Researcher: What is the starting design, and how does it sit on its target?

The target, a group 2 family glycosyl transferase sequence from Bacillaceae: MKTRIERTEEVVDQLPLVSVLIPTYNRPRFFEEALCSVLEQTYPNIEIIVGDDSTNDETEKVLQKYLCDHSNIIYIKNSSTLGQFENALMLFHEANGEYINFFNG

The starting nanobody: QVQLVESGGGSVQAGGSLRLSCAASGSPISKYLMAWFRQAPGKGREGVAVIFNASFYSDAVKGRFTISQDNAKNTLYLQMNSLKPEDTAMYYCAAIRAGFFPESIIGEEGFDYWGQGTQVTVSS

Modeller: All the structures and binding outcomes here are predicted, and none is measured. Numbering is sequential along each chain, with no antibody scheme.

The binder's A35, F37 and V50 gather around the target's helical F85, while L33 in CDR1 covers target L89 and F92. In CDR2, F52, N53 and F56 meet the target strand at I100, N101 and F102. CDR3 lies along the helix, around target L89, F92 and H93.

Researcher: Is A35G/F56L/I96V favourable for binding?

Modeller: No, it is predicted to be strongly unfavourable, and the variant has no reliable pose. Originally A35 meets target F85, I96 meets target F92, and F56 nestles among target P23, Q84, A88 and F102. Each mutation trims a hydrophobic side chain, which may loosen the fit, but none can be singled out.

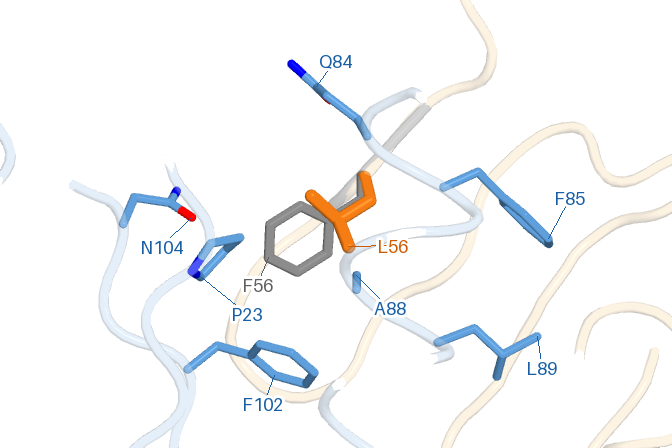
F56L near target P23, Q84, A88 and F102, with the variant laid onto the earlier pose, the old side chain gray, the new one orange and target residues blue. Only one of the repeated predictions is pictured each time, with dashes for its possible hydrogen bonds; the text goes by what most predictions agree on, which may be fewer bonds.

Researcher: What does N53V/F101V/I106N do to affinity?

Modeller: Predicted affinity falls sharply, with no dependable placement. N53 hydrogen-bonds to target N101 and the backbone of target F102, which a valine side chain cannot do. The binder's F101 spans target F92, H93, A95 and I100, whereas I106 only grazes the helix. Lost hydrogen bonds or lost ring contacts could be responsible.

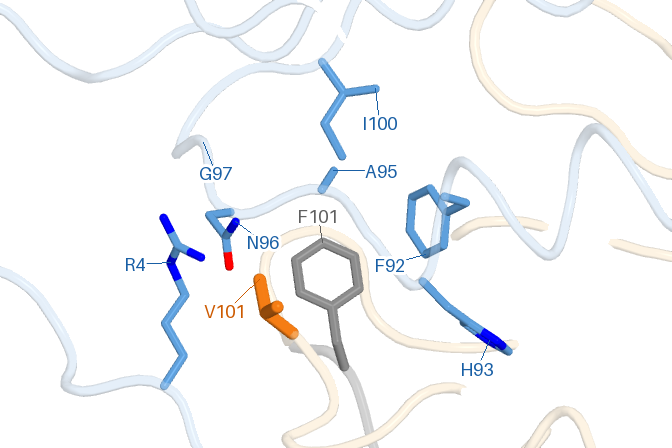
F101V beside target F92, H93, A95 and I100.

Researcher: Should I worry about F56I?

Modeller: Yes, binding is predicted to worsen greatly, and no convincing complex emerges. This mutation comes alone, so hydrophobicity is evidently not enough here. A flat ring probably fills the space between target P23, Q84, A88 and F102 in a way branched isoleucine cannot.

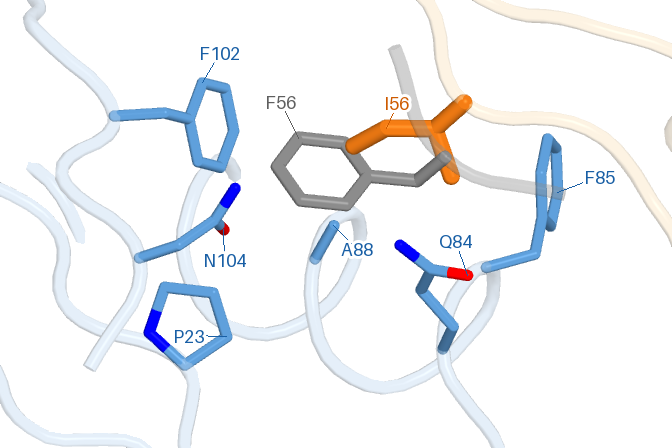
F56I among target P23, Q84, A88 and F102.

Researcher: If the binder carries Y57K, does binding get stronger?

Modeller: No, it is expected to weaken, and the pose becomes uncertain. Y57 hydrogen-bonds to target Q84 through its backbone, which lysine also has, so that contact doesn't explain the loss. The ring may help support CDR2.

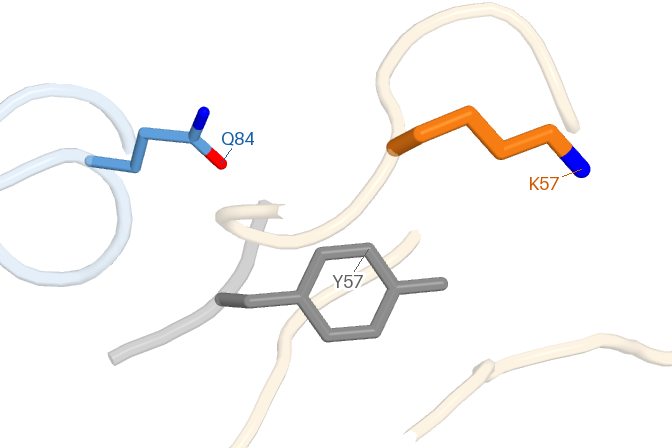
Y57K near target Q84, with the variant laid onto the earlier pose.

Researcher: Does I96V/R97K/I106L make a weaker binder?

Modeller: No, a much stronger one by prediction, and it becomes the current lead. V96 keeps target F92 and adds H93. K97 brushes target F92, where arginine had no stable contact, and L106 rests against target E86, which isoleucine only skimmed.

Elsewhere, the binder's P102 gains target H93, I105 gains target M90, and the G107 backbone bonds to target E86, although binder F101 leaves target F92. CDR3 seems to settle more closely along the helix, with credit belonging to the mutations as a group.

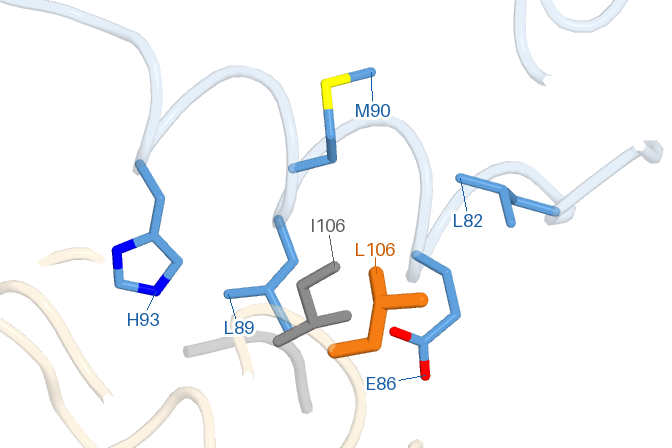
I106L beside target L82, E86, L89 and M90.

Researcher: I wonder whether F56G/E103L weakens the current lead.

Modeller: It does, severely, in the prediction, leaving no trustworthy pose. E103 has no lasting target contact, while glycine removes the whole ring that sits between target P23 and F102. Given F56I, position 56 is the likelier cause.

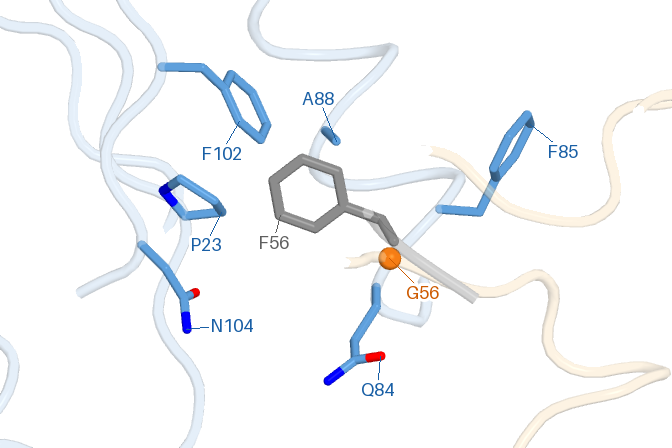
F56G among target P23, Q84, A88 and F102.

Researcher: Would F52R/P102L be a favourable change?

Modeller: No, the modelled effect is very unfavourable, and the binder finds no clear position. In the current lead, F52 lies against target F92, I100 and F102, a greasy patch that probably suits a charge poorly. Replacing binder P102 also removes a loop-stiffening residue that touches target H93.

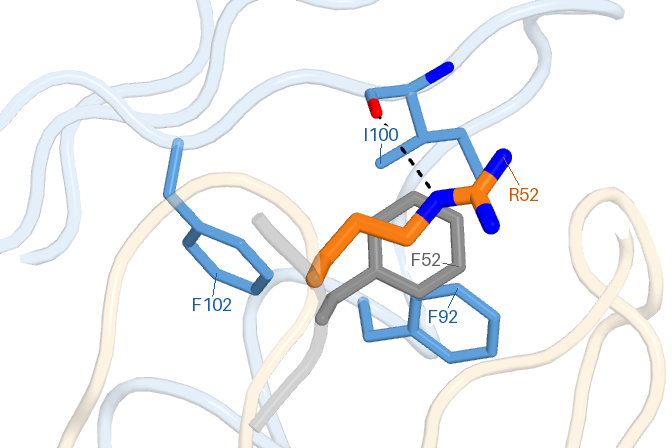
F52R against target F92, I100 and F102.

Researcher: How does G110V affect affinity?

Modeller: Computed affinity drops steeply, and the docking is unreliable. The G110 backbone hydrogen-bonds to target H93. Valine may crowd that close approach, or disfavour a backbone bend that glycine adopts easily.

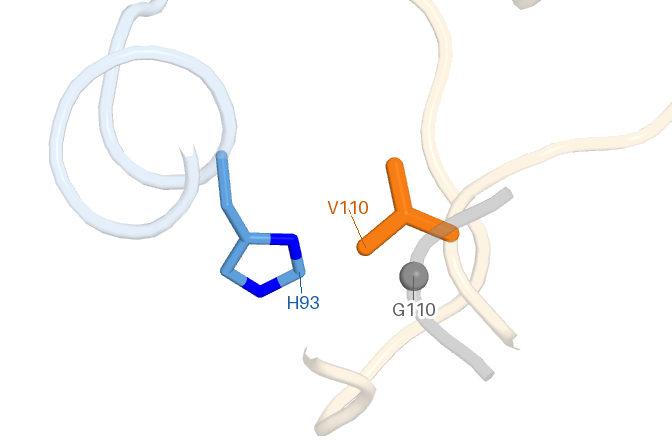
G110V next to target H93.

Researcher: Could G99S/F100N/E103Y wreck binding?

Modeller: Yes, predicted binding is far worse, with no settled pose. G99 only skirts target R4 and R7, binder F100 bonds to target H93 through its backbone, and E103 has no regular partner. These contacts don't explain so large a loss; the loop's shape may change.

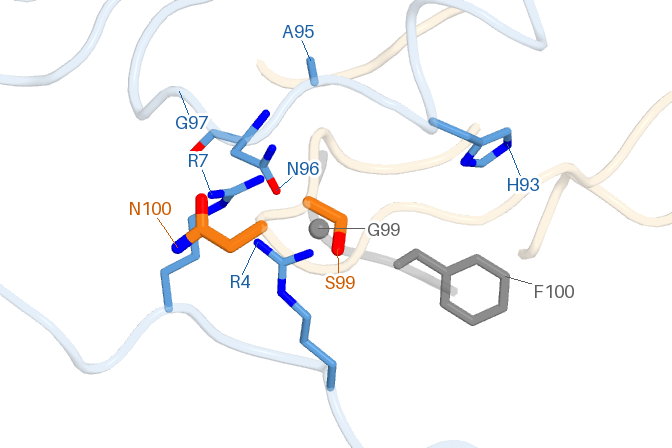
F100N and G99S near target R4, R7, H93 and N96, with the variant laid onto the earlier pose.

Researcher: Would F111L strengthen binding?

Modeller: No, the model has it weakening greatly, without a credible complex. F111 leans on target F85 and L89. Leucine is hydrophobic too, so the ring's size and flat face are probably what this spot needs.

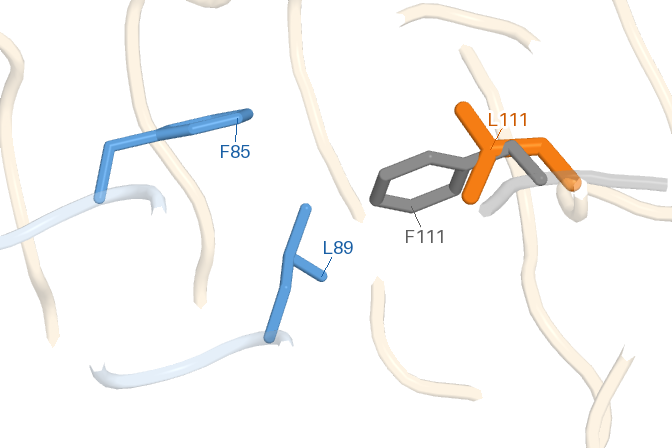
F111L beside target F85 and L89.

Researcher: Is the L33S/V50A/V96N variant a weaker binder?

Modeller: Yes, far weaker as computed, and its placement is unresolved. L33 covers target L89 and F92, V50 meets target F85, and V96 meets target F92 and H93. Smaller or polar replacements plausibly leave this largely hydrophobic face poorly covered.

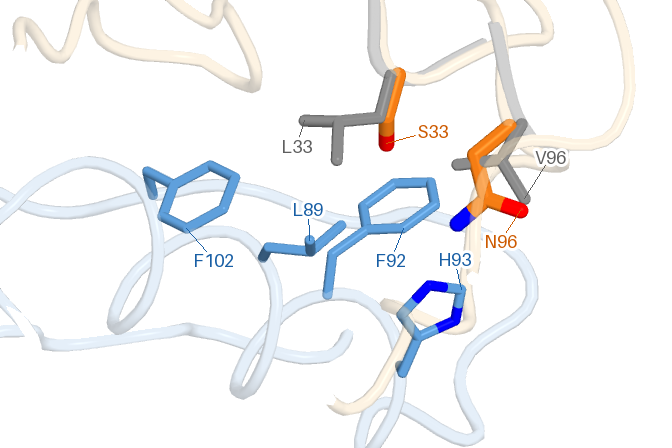
L33S and V96N near target L89, F92 and H93, with the variant laid onto the earlier pose.

Researcher: Can you tell me whether Y57D/F100L/F101L weakens binding?

Modeller: It does, by a large predicted margin. D57 only brushes target Q84 and F85, without the earlier backbone bond to Q84. Binder F100 had a backbone bond to target H93 and binder F101 touched target R4, but neither leucine holds a contact. I105 also loses target M90. Both CDR2 and CDR3 appear to loosen.

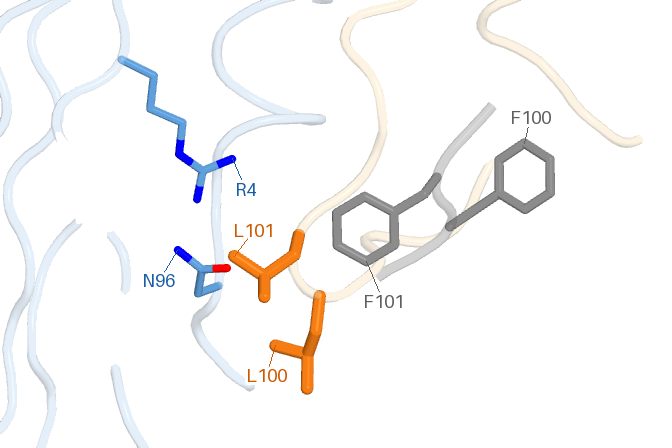
F101L and F100L near target R4 and N96, with the old binder laid onto the new pose.

Researcher: Is F52R/N53G/I105G favourable?

Modeller: No, it is predicted to be heavily unfavourable, with no well-defined pose. It puts a charge against the hydrophobic patch under F52, removes the N53 side chain that grips target N101 and F102, and strips I105 from target M90 and H93. Their separate effects are unknown.

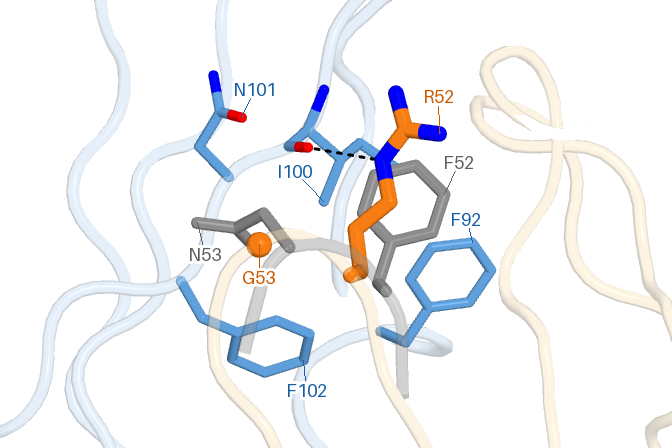
F52R and N53G beside target F92, I100, N101 and F102.

Researcher: What is the effect of I105W on affinity?

Modeller: Expected affinity decreases greatly, and the binder cannot be placed with assurance. I105 lies against target M90 and H93. Tryptophan may simply be too bulky to fit between loop and helix.

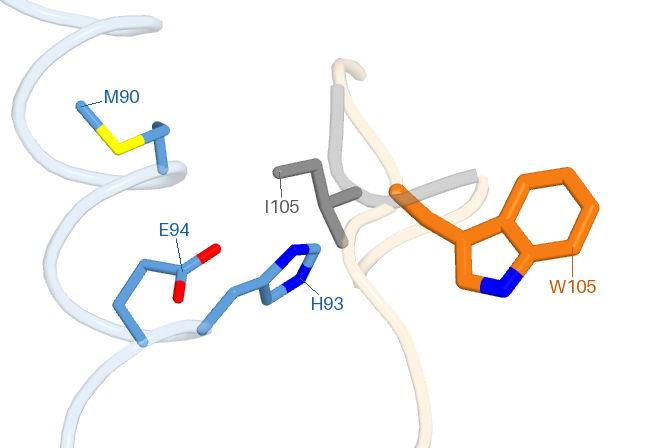
I105W near target M90, H93 and E94.

Researcher: Is L33I/G99D anything to worry about?

Modeller: Yes, modelled binding deteriorates badly, and no firm pose remains. Isoleucine branches closer to the backbone than leucine, which could spoil the fit against target L89 and F92. Aspartate might seem suited to target R4 and R7, but G99 hardly reaches them and may be needed for flexibility.

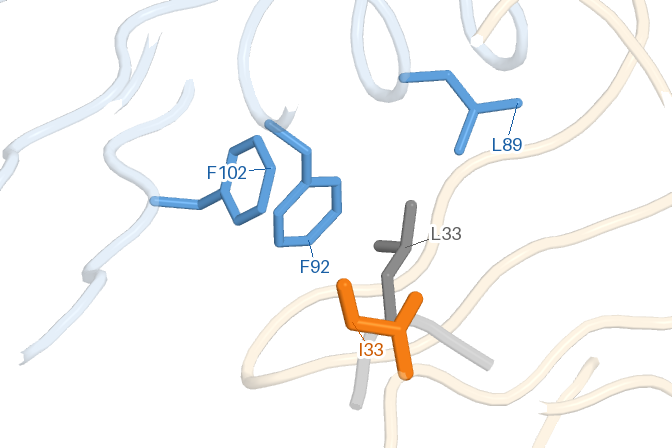
L33I beside target L89, F92 and F102.

Researcher: With S104R, does binding get stronger?

Modeller: Yes, it is predicted to, and this variant becomes the current lead. Serine has no consistent contact, whereas the long, positive arginine forms a salt bridge with target E94. L106 gains target M90, while binder P102 loses target H93 and I105 loses both M90 and H93. The charge pairing and shifted loop apparently outweigh those losses.

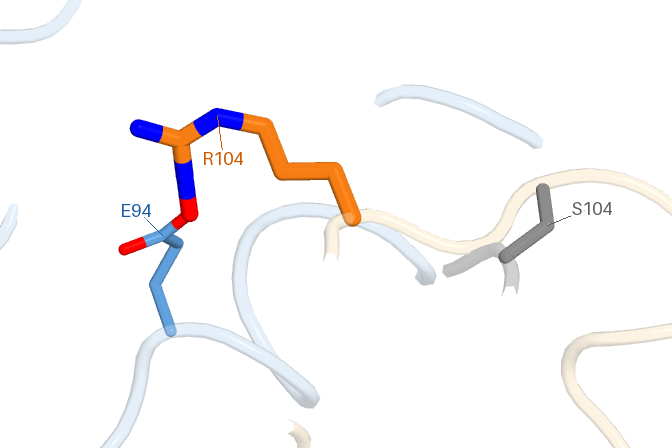
S104R and target E94, with the old binder laid onto the new pose.

Researcher: Does A98P/I105G make it a weaker binder?

Modeller: No, the prediction is a stronger one, so it takes over as the current lead. P98 keeps alanine's contact with target F92 and adds target I100. I105 by now only skims target L89 and H93, so glycine, still grazing L89, gives up little.

Binder F100 gains target E94 and N96, and binder F101 trades its packing against target H93 for a backbone-to-backbone hydrogen bond with it. L33 loses target L89, and G107 loses its bond to target E86. Proline's rigidity and glycine's freedom may reshape CDR3 together, but neither is tested alone.

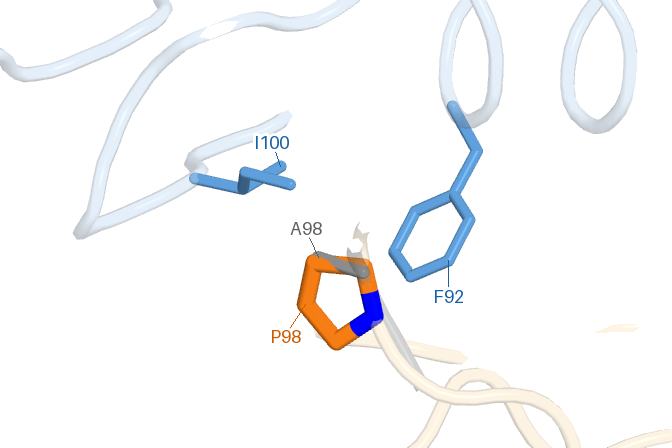
A98P beside target F92 and I100.

Researcher: I wonder whether F100Y weakens binding.

Modeller: It is predicted to bind about equally, so the current lead stays. Tyrosine keeps the ring's contacts with target E94 and N96, though not with target R4. The added hydroxyl seems tolerated in these polar surroundings but brings no evident gain.

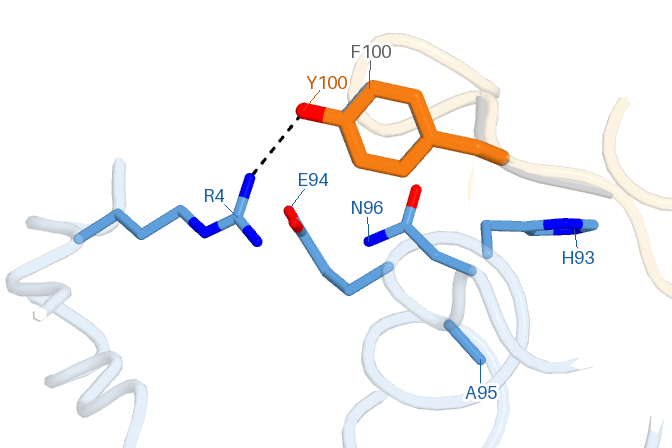
F100Y near target R4, E94 and N96.

Researcher: Is R104T/L106I a favourable change?

Modeller: No, the prediction is unfavourable. In the current lead, R104 rests against target H93, and threonine does too. L106 touches target L82, E86, L89 and M90, while isoleucine misses L89. That lost contact, or the lost positive charge near target E94, could account for the decline.

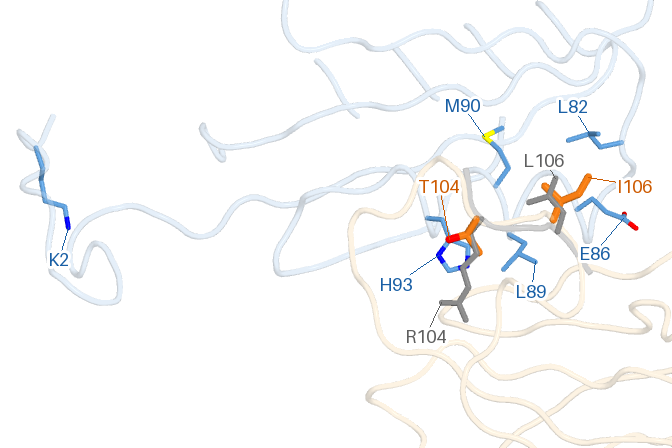
L106I and R104T near target L82, E86, L89, M90 and H93.

Researcher: Which design is best overall?

Modeller: The one carrying I96V/R97K/A98P/S104R/I105G/I106L, all in CDR3. It is predicted to bind far better than the start, with a confidently modelled interface.

Its sequence: QVQLVESGGGSVQAGGSLRLSCAASGSPISKYLMAWFRQAPGKGREGVAVIFNASFYSDAVKGRFTISQDNAKNTLYLQMNSLKPEDTAMYYCAAVKPGFFPERGLGEEGFDYWGQGTQVTVSS

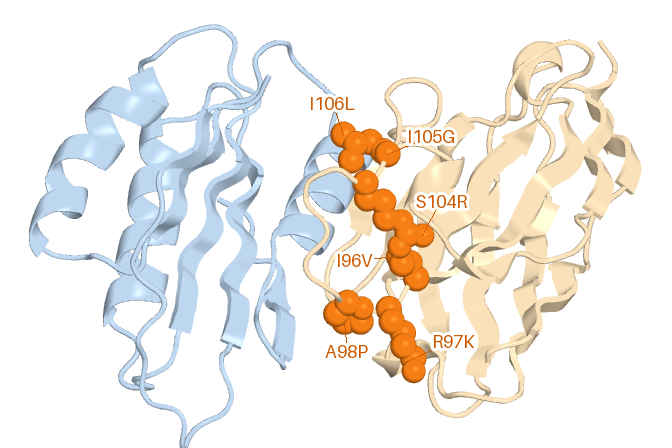
The whole final complex, with the target pale blue, the binder pale orange and side chains that differ from the start as orange spheres.

Researcher: What does this target want from a binder?

Modeller: The predictions favour hydrophobic cover over its helix and neighbouring strand. The clearest preferences are for phenylalanine at binder 56, between target P23, A88 and F102, and at binder 111, against target F85 and L89. They also favour glycine at 110, whose backbone bonds to target H93, and tyrosine over lysine at 57.

Evidence from combined mutations supports keeping L33, A35, V50 and F52 on the hydrophobic surface, and N53 for hydrogen bonds to target N101 and F102.

In CDR3, the predictions favour V96 and P98 against target F92, L106 along the helix, and phenylalanine or tyrosine at 100. Arginine helps at 104, although its salt bridge to target E94 does not persist in the final model. They disfavour swapping the key rings for aliphatic side chains, bringing charged or polar groups onto the hydrophobic face, and adding bulk at binder 105 or 110.